Client: The target is a bacterial DUF1496 domain-containing protein.

Target sequence: MRLLLLVPLLLLARPAIAQDVYYFRAPSGNIVCAMTGGGYNSARCDIFELSPTYRTRPADCDLEWGSSFEVTSASSGYVLCAGDTVNMGGSPVLPYGQTVTLGAITCYSETTGMSCVNSLGHGFTVARAQQRVF

Starting minibinder: QQDRYYKYYDDPEFNELVYEIRYQMRLVKELIQASGGGSKELFRLYMELDRELAAVVREYRRRKRRKAA

A model of the two together, with the target as the first chain:
């Protein structure tokens, strides 16, 4: 009775409402981001070349630390323990001075870096020289 | 040497779980790349798998520390 082996992704899938996903990159190509809407409203950015601000790996993170950042509609910004990046190639550029909003979160593309902030005022800013969660 | 040890655990069942999640992530990533990055559902699934990987690793490490204490 192991039809589950023929459709392994169903074991990890859950019933879900179809949700918007928005992905983009900074003009420099050094930062890639993805946002999800709906029940798990989030924004995440990965930065490739950086002087890391968050260097102390938590004891419960065996994955990549210090270069991936996330905020949800209900959270503060935080450093993400990441298995991989959201860079799939070909993400459209979010030009400097432009923003994108999905749910309660707005991301801002600026020459000084990429920021994503939720309606509670929490989020993150990432740039090569410094990263910050709040 | 950051990546050589995070893929090996003293628990064969946990190693299999991590391998299965990483394998599914690799397959989904390849499908996204083959489609030119256009499938929102595959991208969402990839992000969910990445979060699940982090969650199972985190819980495993917390359990190991509790048993050691």
């Amino acid at each position: 009775m192991r039809l589950l082996l023929l459709v392994p992704l169903l074991l990890l899938a859950r019933p879900a409402i179809a949700q918007d996903v928005y992905y983009f990159r900074a003009p420099s190509g050094n930062i890639v981001c993805a946002m999800t809407g709906g029940g798990y409203n989030s924004a995440r950015c990965d930065i490739f070349e950086l002087s890391p601000t968050y260097r102390t790996r938590p004891a419960d993170c065996d994955l990549e630390w210090g270069s991936s950042f996330e905020v949800t509609s209900a959270s503060s910004g935080y450093v993400l323990c990441a298995g991989d990046t959201v860079n799939m190639g070909g993400s459209p550029v979010l030009p400097y001075g432009q923003t994108v909003t999905l749910g309660a979160i707005t991301c801002y593309s600026e020459t000084t870096g990429m920021s994503c902030v939720n309606s509670l005022g929490h989020g993150f800013t990432v740039a090569r020289a410094q990263q910050r969660v709040f | 040497q950051q990546d050589r040890y995070y893929k090996y655990y003293d628990d064969p069942e946990f190693n299999e779980l991590v391998y299965e999640i990483r394998y599914q992530m690799r397959l989904v990533k390849e499908l996204i790349q083959a489609s030119g990055g256009g499938s929102k559902e595959l991208f969402r699934l990839y992000m969910e798998l990445d979060r699940e990987l982090a969650a199972v690793v985190r819980e495993y490490r917390r359990r190991k520390r509790r048993k050691a204490a």

Consultant: Nothing here is measured; all structures and effects on binding are a model's predictions.

Client: What does R58→E do in the binder's second helix?

Consultant: Predicted affinity is much lower. R58 lies against target D60, and with glutamate the binder has no reliable placement. Repulsion between the two acids is a likely cause.

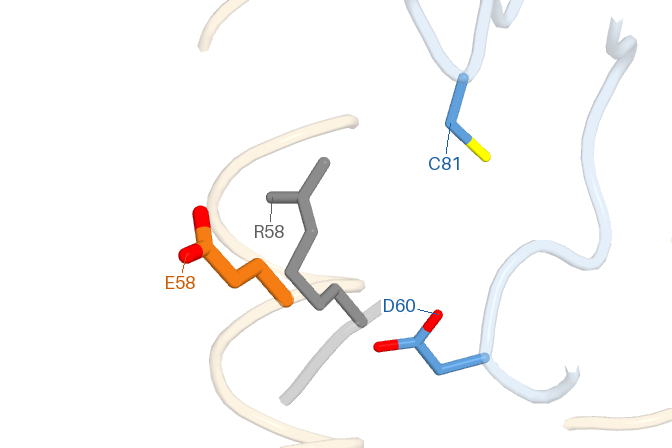
R58→E beside target D60 and C81, with the old side chain gray, the new one orange and target residues blue. Each close-up shows one of several predicted models, with close polar atoms joined by dashes; the text follows the consensus of the predictions, so the two can differ.

Client: And Q33→S, in the first helix?

Consultant: It is predicted to be very harmful. Q33 only grazes target M88, yet serine leaves the binding mode uncertain. So faint a contact doesn't explain the loss.

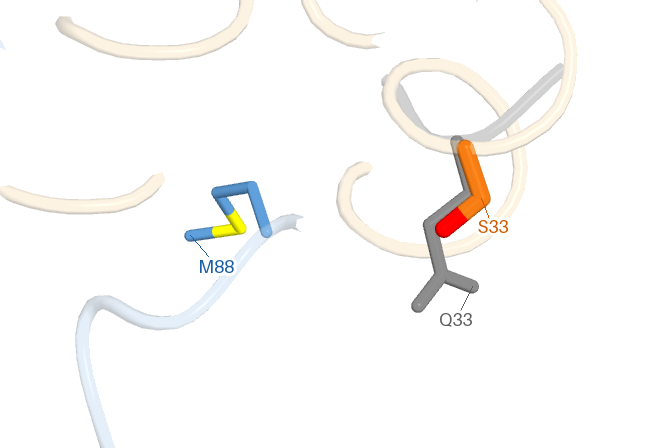
Q33→S near target M88.

Client: What about E48→L, in the second helix?

Consultant: It underperforms in silico. Neither residue keeps contact with the target, but farther along, binder R62 loses its salt bridge to target D60 and binder R65 leaves target A59. The effect seems indirect.

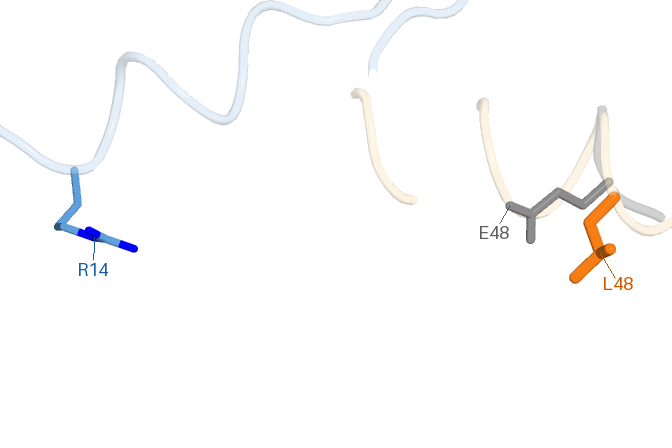
E48→L, shown with target R14.

Client: How does G37→M fare, in the loop between the helices?

Consultant: Predicted binding is greatly improved, making this the best design so far. Glycine offers only a backbone hydrogen bond to target Y23. Methionine keeps it and rests against target Y23, M88 and G90, probably gaining by covering this largely nonpolar patch.

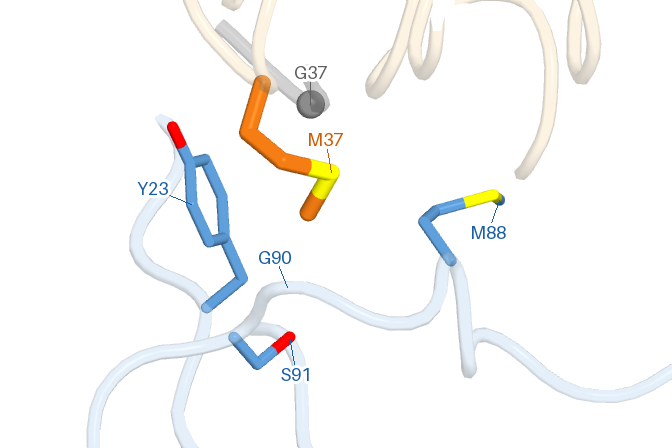
G37→M with target Y23, M88, G90 and S91.

Client: With M37 in place, what of Q2→V and Y6→I in the N-terminal loop?

Consultant: The pair is predicted to destabilize the complex severely. Neither original residue has a steady partner, while valine just brushes target E64 and isoleucine target D62. Nonpolar groups suit acids poorly, but such light contacts explain little, and neither substitution can be singled out.

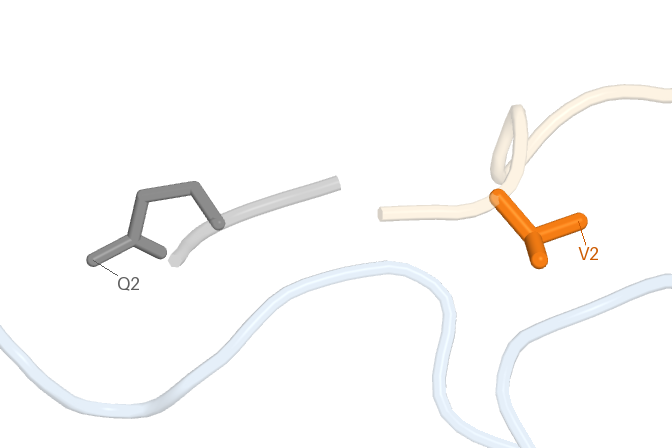
Q2→V, with the old binder laid onto the new pose and no target residue close enough to draw.

Client: Next, G38→K in the connecting loop, with R51→A in the second helix?

Consultant: Predicted affinity is lower. Lysine reaches target Q19, where glycine only skims target Y23, but alanine gives up R51's packing against target Y40. The binder shifts, and its M37 loses the hydrogen bond to Y23. Either substitution could be responsible.

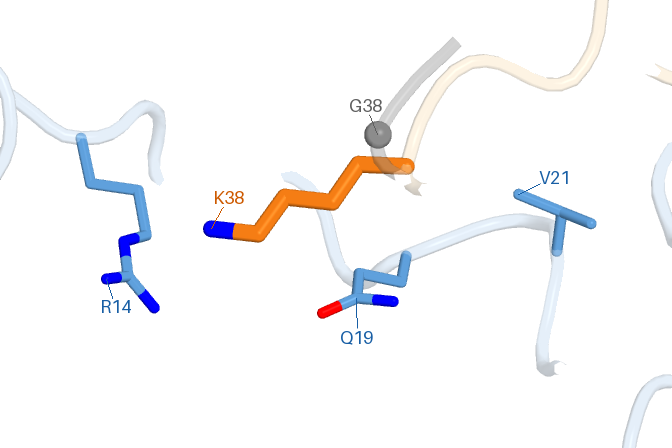
G38→K near target R14, Q19 and V21, with the old binder laid onto the new pose.

Client: What happens with D3→F, near the N-terminus?

Consultant: Predicted binding is reduced. D3 has no lasting contact, whereas phenylalanine settles among target residues including F48, E64, A82 and D84. The binder moves and its Y46 loses hold of target D84, so the new contacts may come at the expense of better ones.

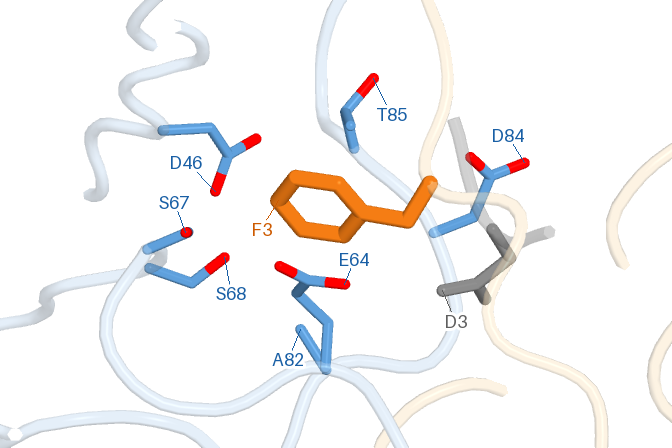
D3→F among target D46, E64, A82, D84 and T85.

Client: And D50→H, midway along the second helix?

Consultant: It underperforms badly in silico. D50 forms a salt bridge with target R44 and hydrogen bonds to the backbone of target G83 and D84. Histidine hydrogen-bonds to the same partners, which suggests that the missing negative charge matters, perhaps along with the ring's bulk.

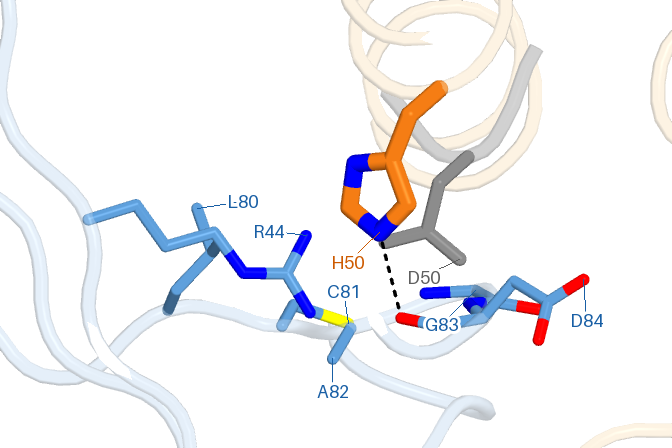
D50→H with target R44, A82, G83 and D84.

Client: One turn earlier, what does Y46→Q do?

Consultant: Predicted affinity is far lower. Tyrosine lies against target D84 and M88 and hydrogen-bonds to D84. Glutamine trades all that for a hydrogen bond to target Y23, and the binder shifts. Losing the ring's broad surface is a plausible cause.

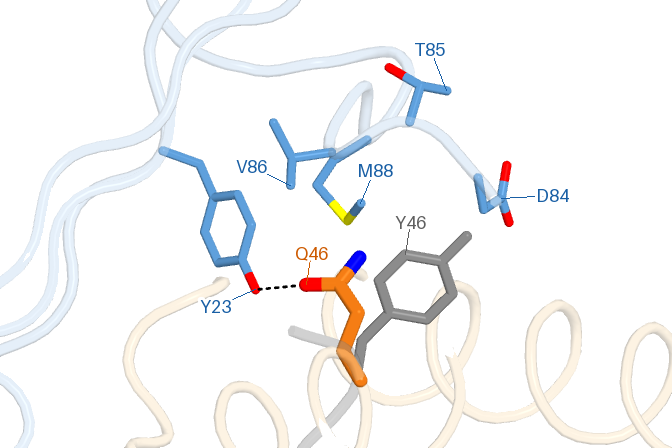
Y46→Q near target Y23, D84 and M88.

Client: How about K40→F, at the start of that helix?

Consultant: This step is predicted to be harmful. Lysine makes a salt bridge with target D20 and touches target V21; phenylalanine meets target T36 instead. The binder repositions, and its F43 leaves target M88. The new contact apparently cannot repay those losses.

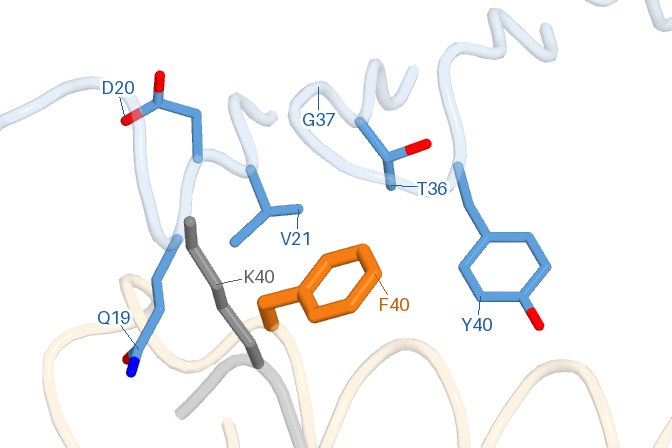
K40→F near target D20, V21 and T36, with the old binder laid onto the new pose.

Client: And I32→L, in the first helix?

Consultant: It underperforms the best design so far in silico. Both isomers touch target M88, but binder M37 loses its packing with target G90, and binder Y9 with target D62. The different branching may subtly alter the fit.

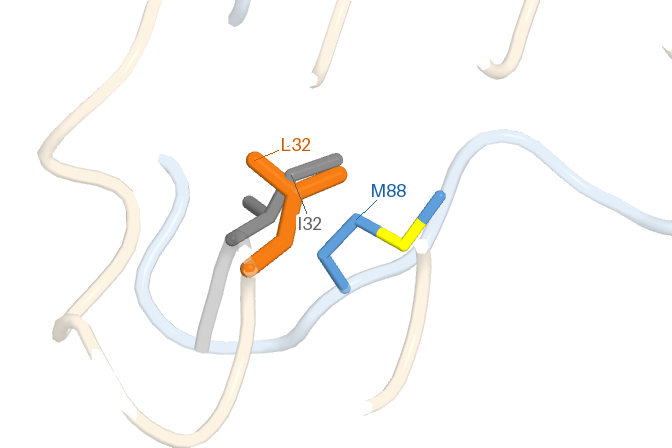
I32→L beside target M88.

Client: What about M47→Y with R65→F, both in the second helix?

Consultant: Predicted binding is sharply reduced. M47 sits on target A34 and T36, while the larger tyrosine meets target T36 and R44. F65 loses arginine's faint touch on target A59, and binder K40's salt bridge to target D20 breaks. Crowding at 47 is possible, but the two effects can't be separated.

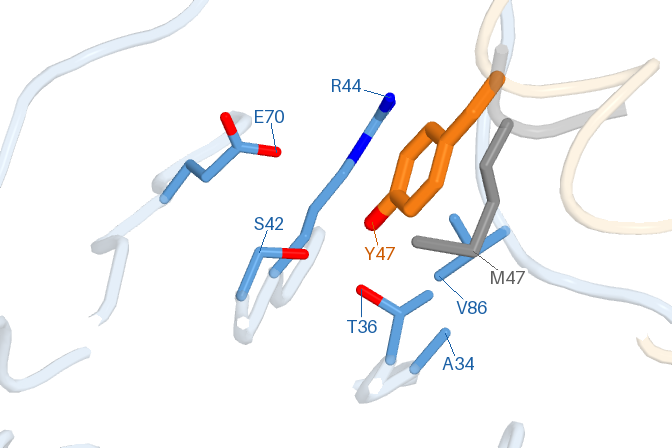
M47→Y with target A34, T36, R44 and V86.

Client: Back at position 50, what does D50→Q give?

Consultant: Lower predicted affinity. Glutamine hydrogen-bonds to target R44 and the backbone of target D84 and T85, but cannot form aspartate's salt bridge. As with histidine, hydrogen bonds alone seem not to replace the charge.

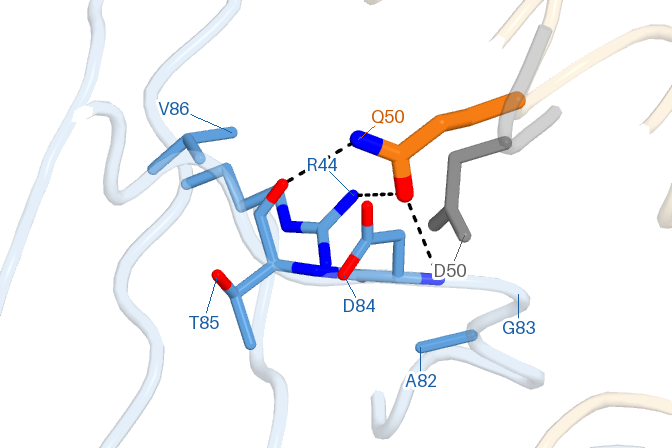
D50→Q with target R44, G83, D84 and T85.

Client: How do F43→L and V57→I fare together in the second helix?

Consultant: They are predicted to stabilize the complex, and both join M37 in the best design so far. Leucine keeps phenylalanine's contacts with target Y23 and M88 but drops V21, A34 and V86. Isoleucine retains target D62 and adds L63. Meanwhile the binder's own R44 gains a salt bridge to target D20, though binder M37 loses its hydrogen bond and its contact with target G90. The new packing and ion pair may outweigh the losses, but neither substitution earns the credit alone.

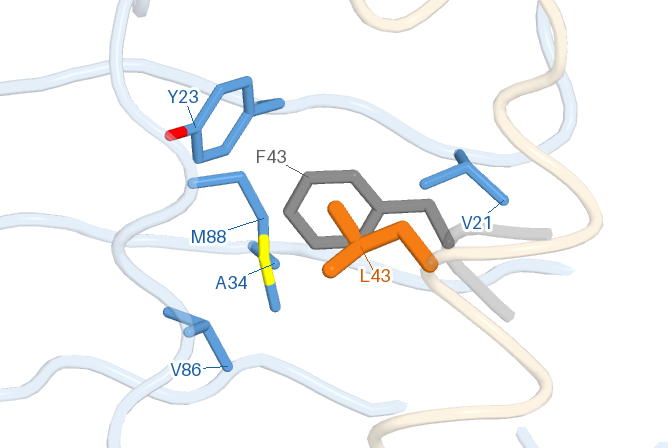
F43→L among target V21, Y23, A34, V86 and M88.

Client: From there, what about D3→Y in the N-terminal loop with L43→K?

Consultant: Together they are predicted to be very harmful, and no dependable arrangement of the complex emerges. D3 has no steady contact to lose, whereas L43 covers target Y23 and M88, where burying a charge would probably be costly.

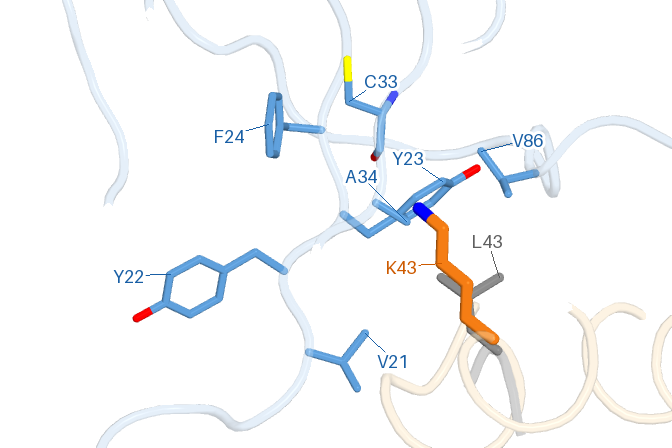
L43→K near target V21, Y23, A34 and V86, with the variant laid onto the earlier design's pose.

Client: And D3→Y alone?

Consultant: Predicted affinity is lower, though less drastically, which implicates K43 in the previous step. Unlike aspartate, tyrosine packs against target E64 and A82 through T85, and hydrogen-bonds to target S68 and D84. As with phenylalanine, added contacts bring no benefit, and here they don't explain the decline.

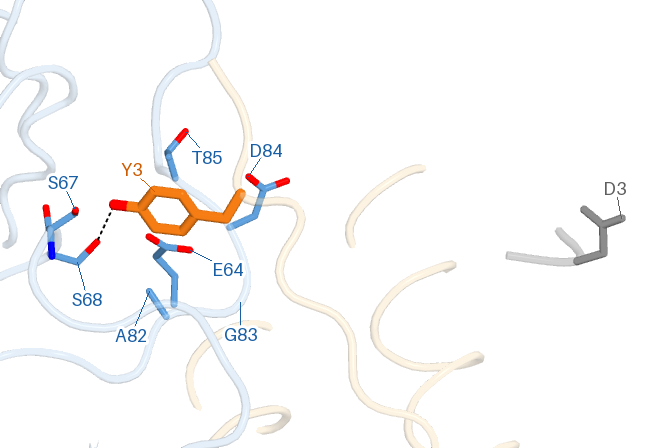
D3→Y near target E64, S68, D84 and T85, with the old binder laid onto the new pose.

Client: What does Y46→F do in the second helix?

Consultant: Predicted binding is essentially unchanged, and Y46 stays. Phenylalanine loses the hydrogen bond to target D84 but still lies against target D84 and M88. Set beside the glutamine result, this suggests the ring matters more than the hydroxyl.

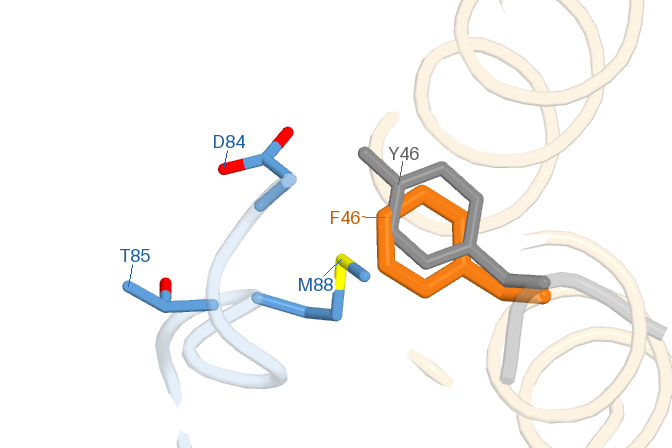
Y46→F with target D84, T85 and M88.

Client: Which design is best overall?

Consultant: The one carrying G37→M, F43→L and V57→I. Its predicted affinity is much higher than the starting design's, and its interface is modelled with confidence.

Final sequence: QQDRYYKYYDDPEFNELVYEIRYQMRLVKELIQASGMGSKELLRLYMELDRELAAVIREYRRRKRRKAA

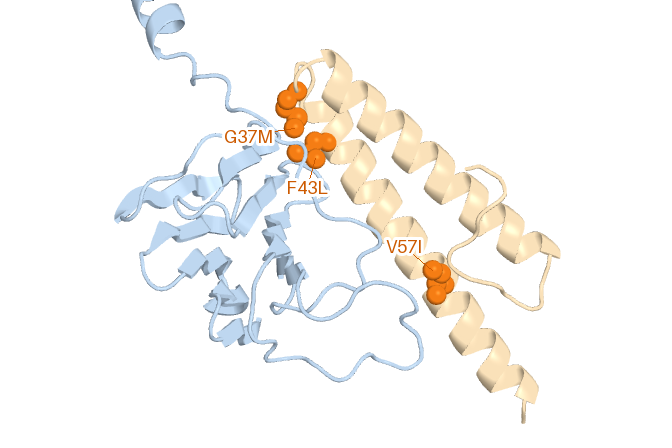
The final complex, with the target pale blue, the binder pale orange and side chains that differ from the start as orange spheres.

Client: So what does this target want from a binder?

Consultant: The predictions favor nonpolar cover over target Y23 and M88, supplied by binder M37, I32 and L43, with an aromatic ring at 46 spanning target D84 and M88. They favor aspartate at 50, pairing with target R44 and the nearby backbone. Binder M47 covers target A34 and T36, and binder I57 reaches target L63, although I57 and L43 are supported only as a pair.

Around this core, the predictions favor basic side chains near the target's acids: binder K40 and R44 near D20, binder R51 at E70, and binder R58 and R61 at D60 and D62. They disfavor an acid at binder position 58, lysine at 43, losing the ring at 46 or the charge at 50, and aromatics at 3 or 40. Even modest substitutions at 32 and 33 call for caution, and extra contacts alone do not mean higher predicted affinity.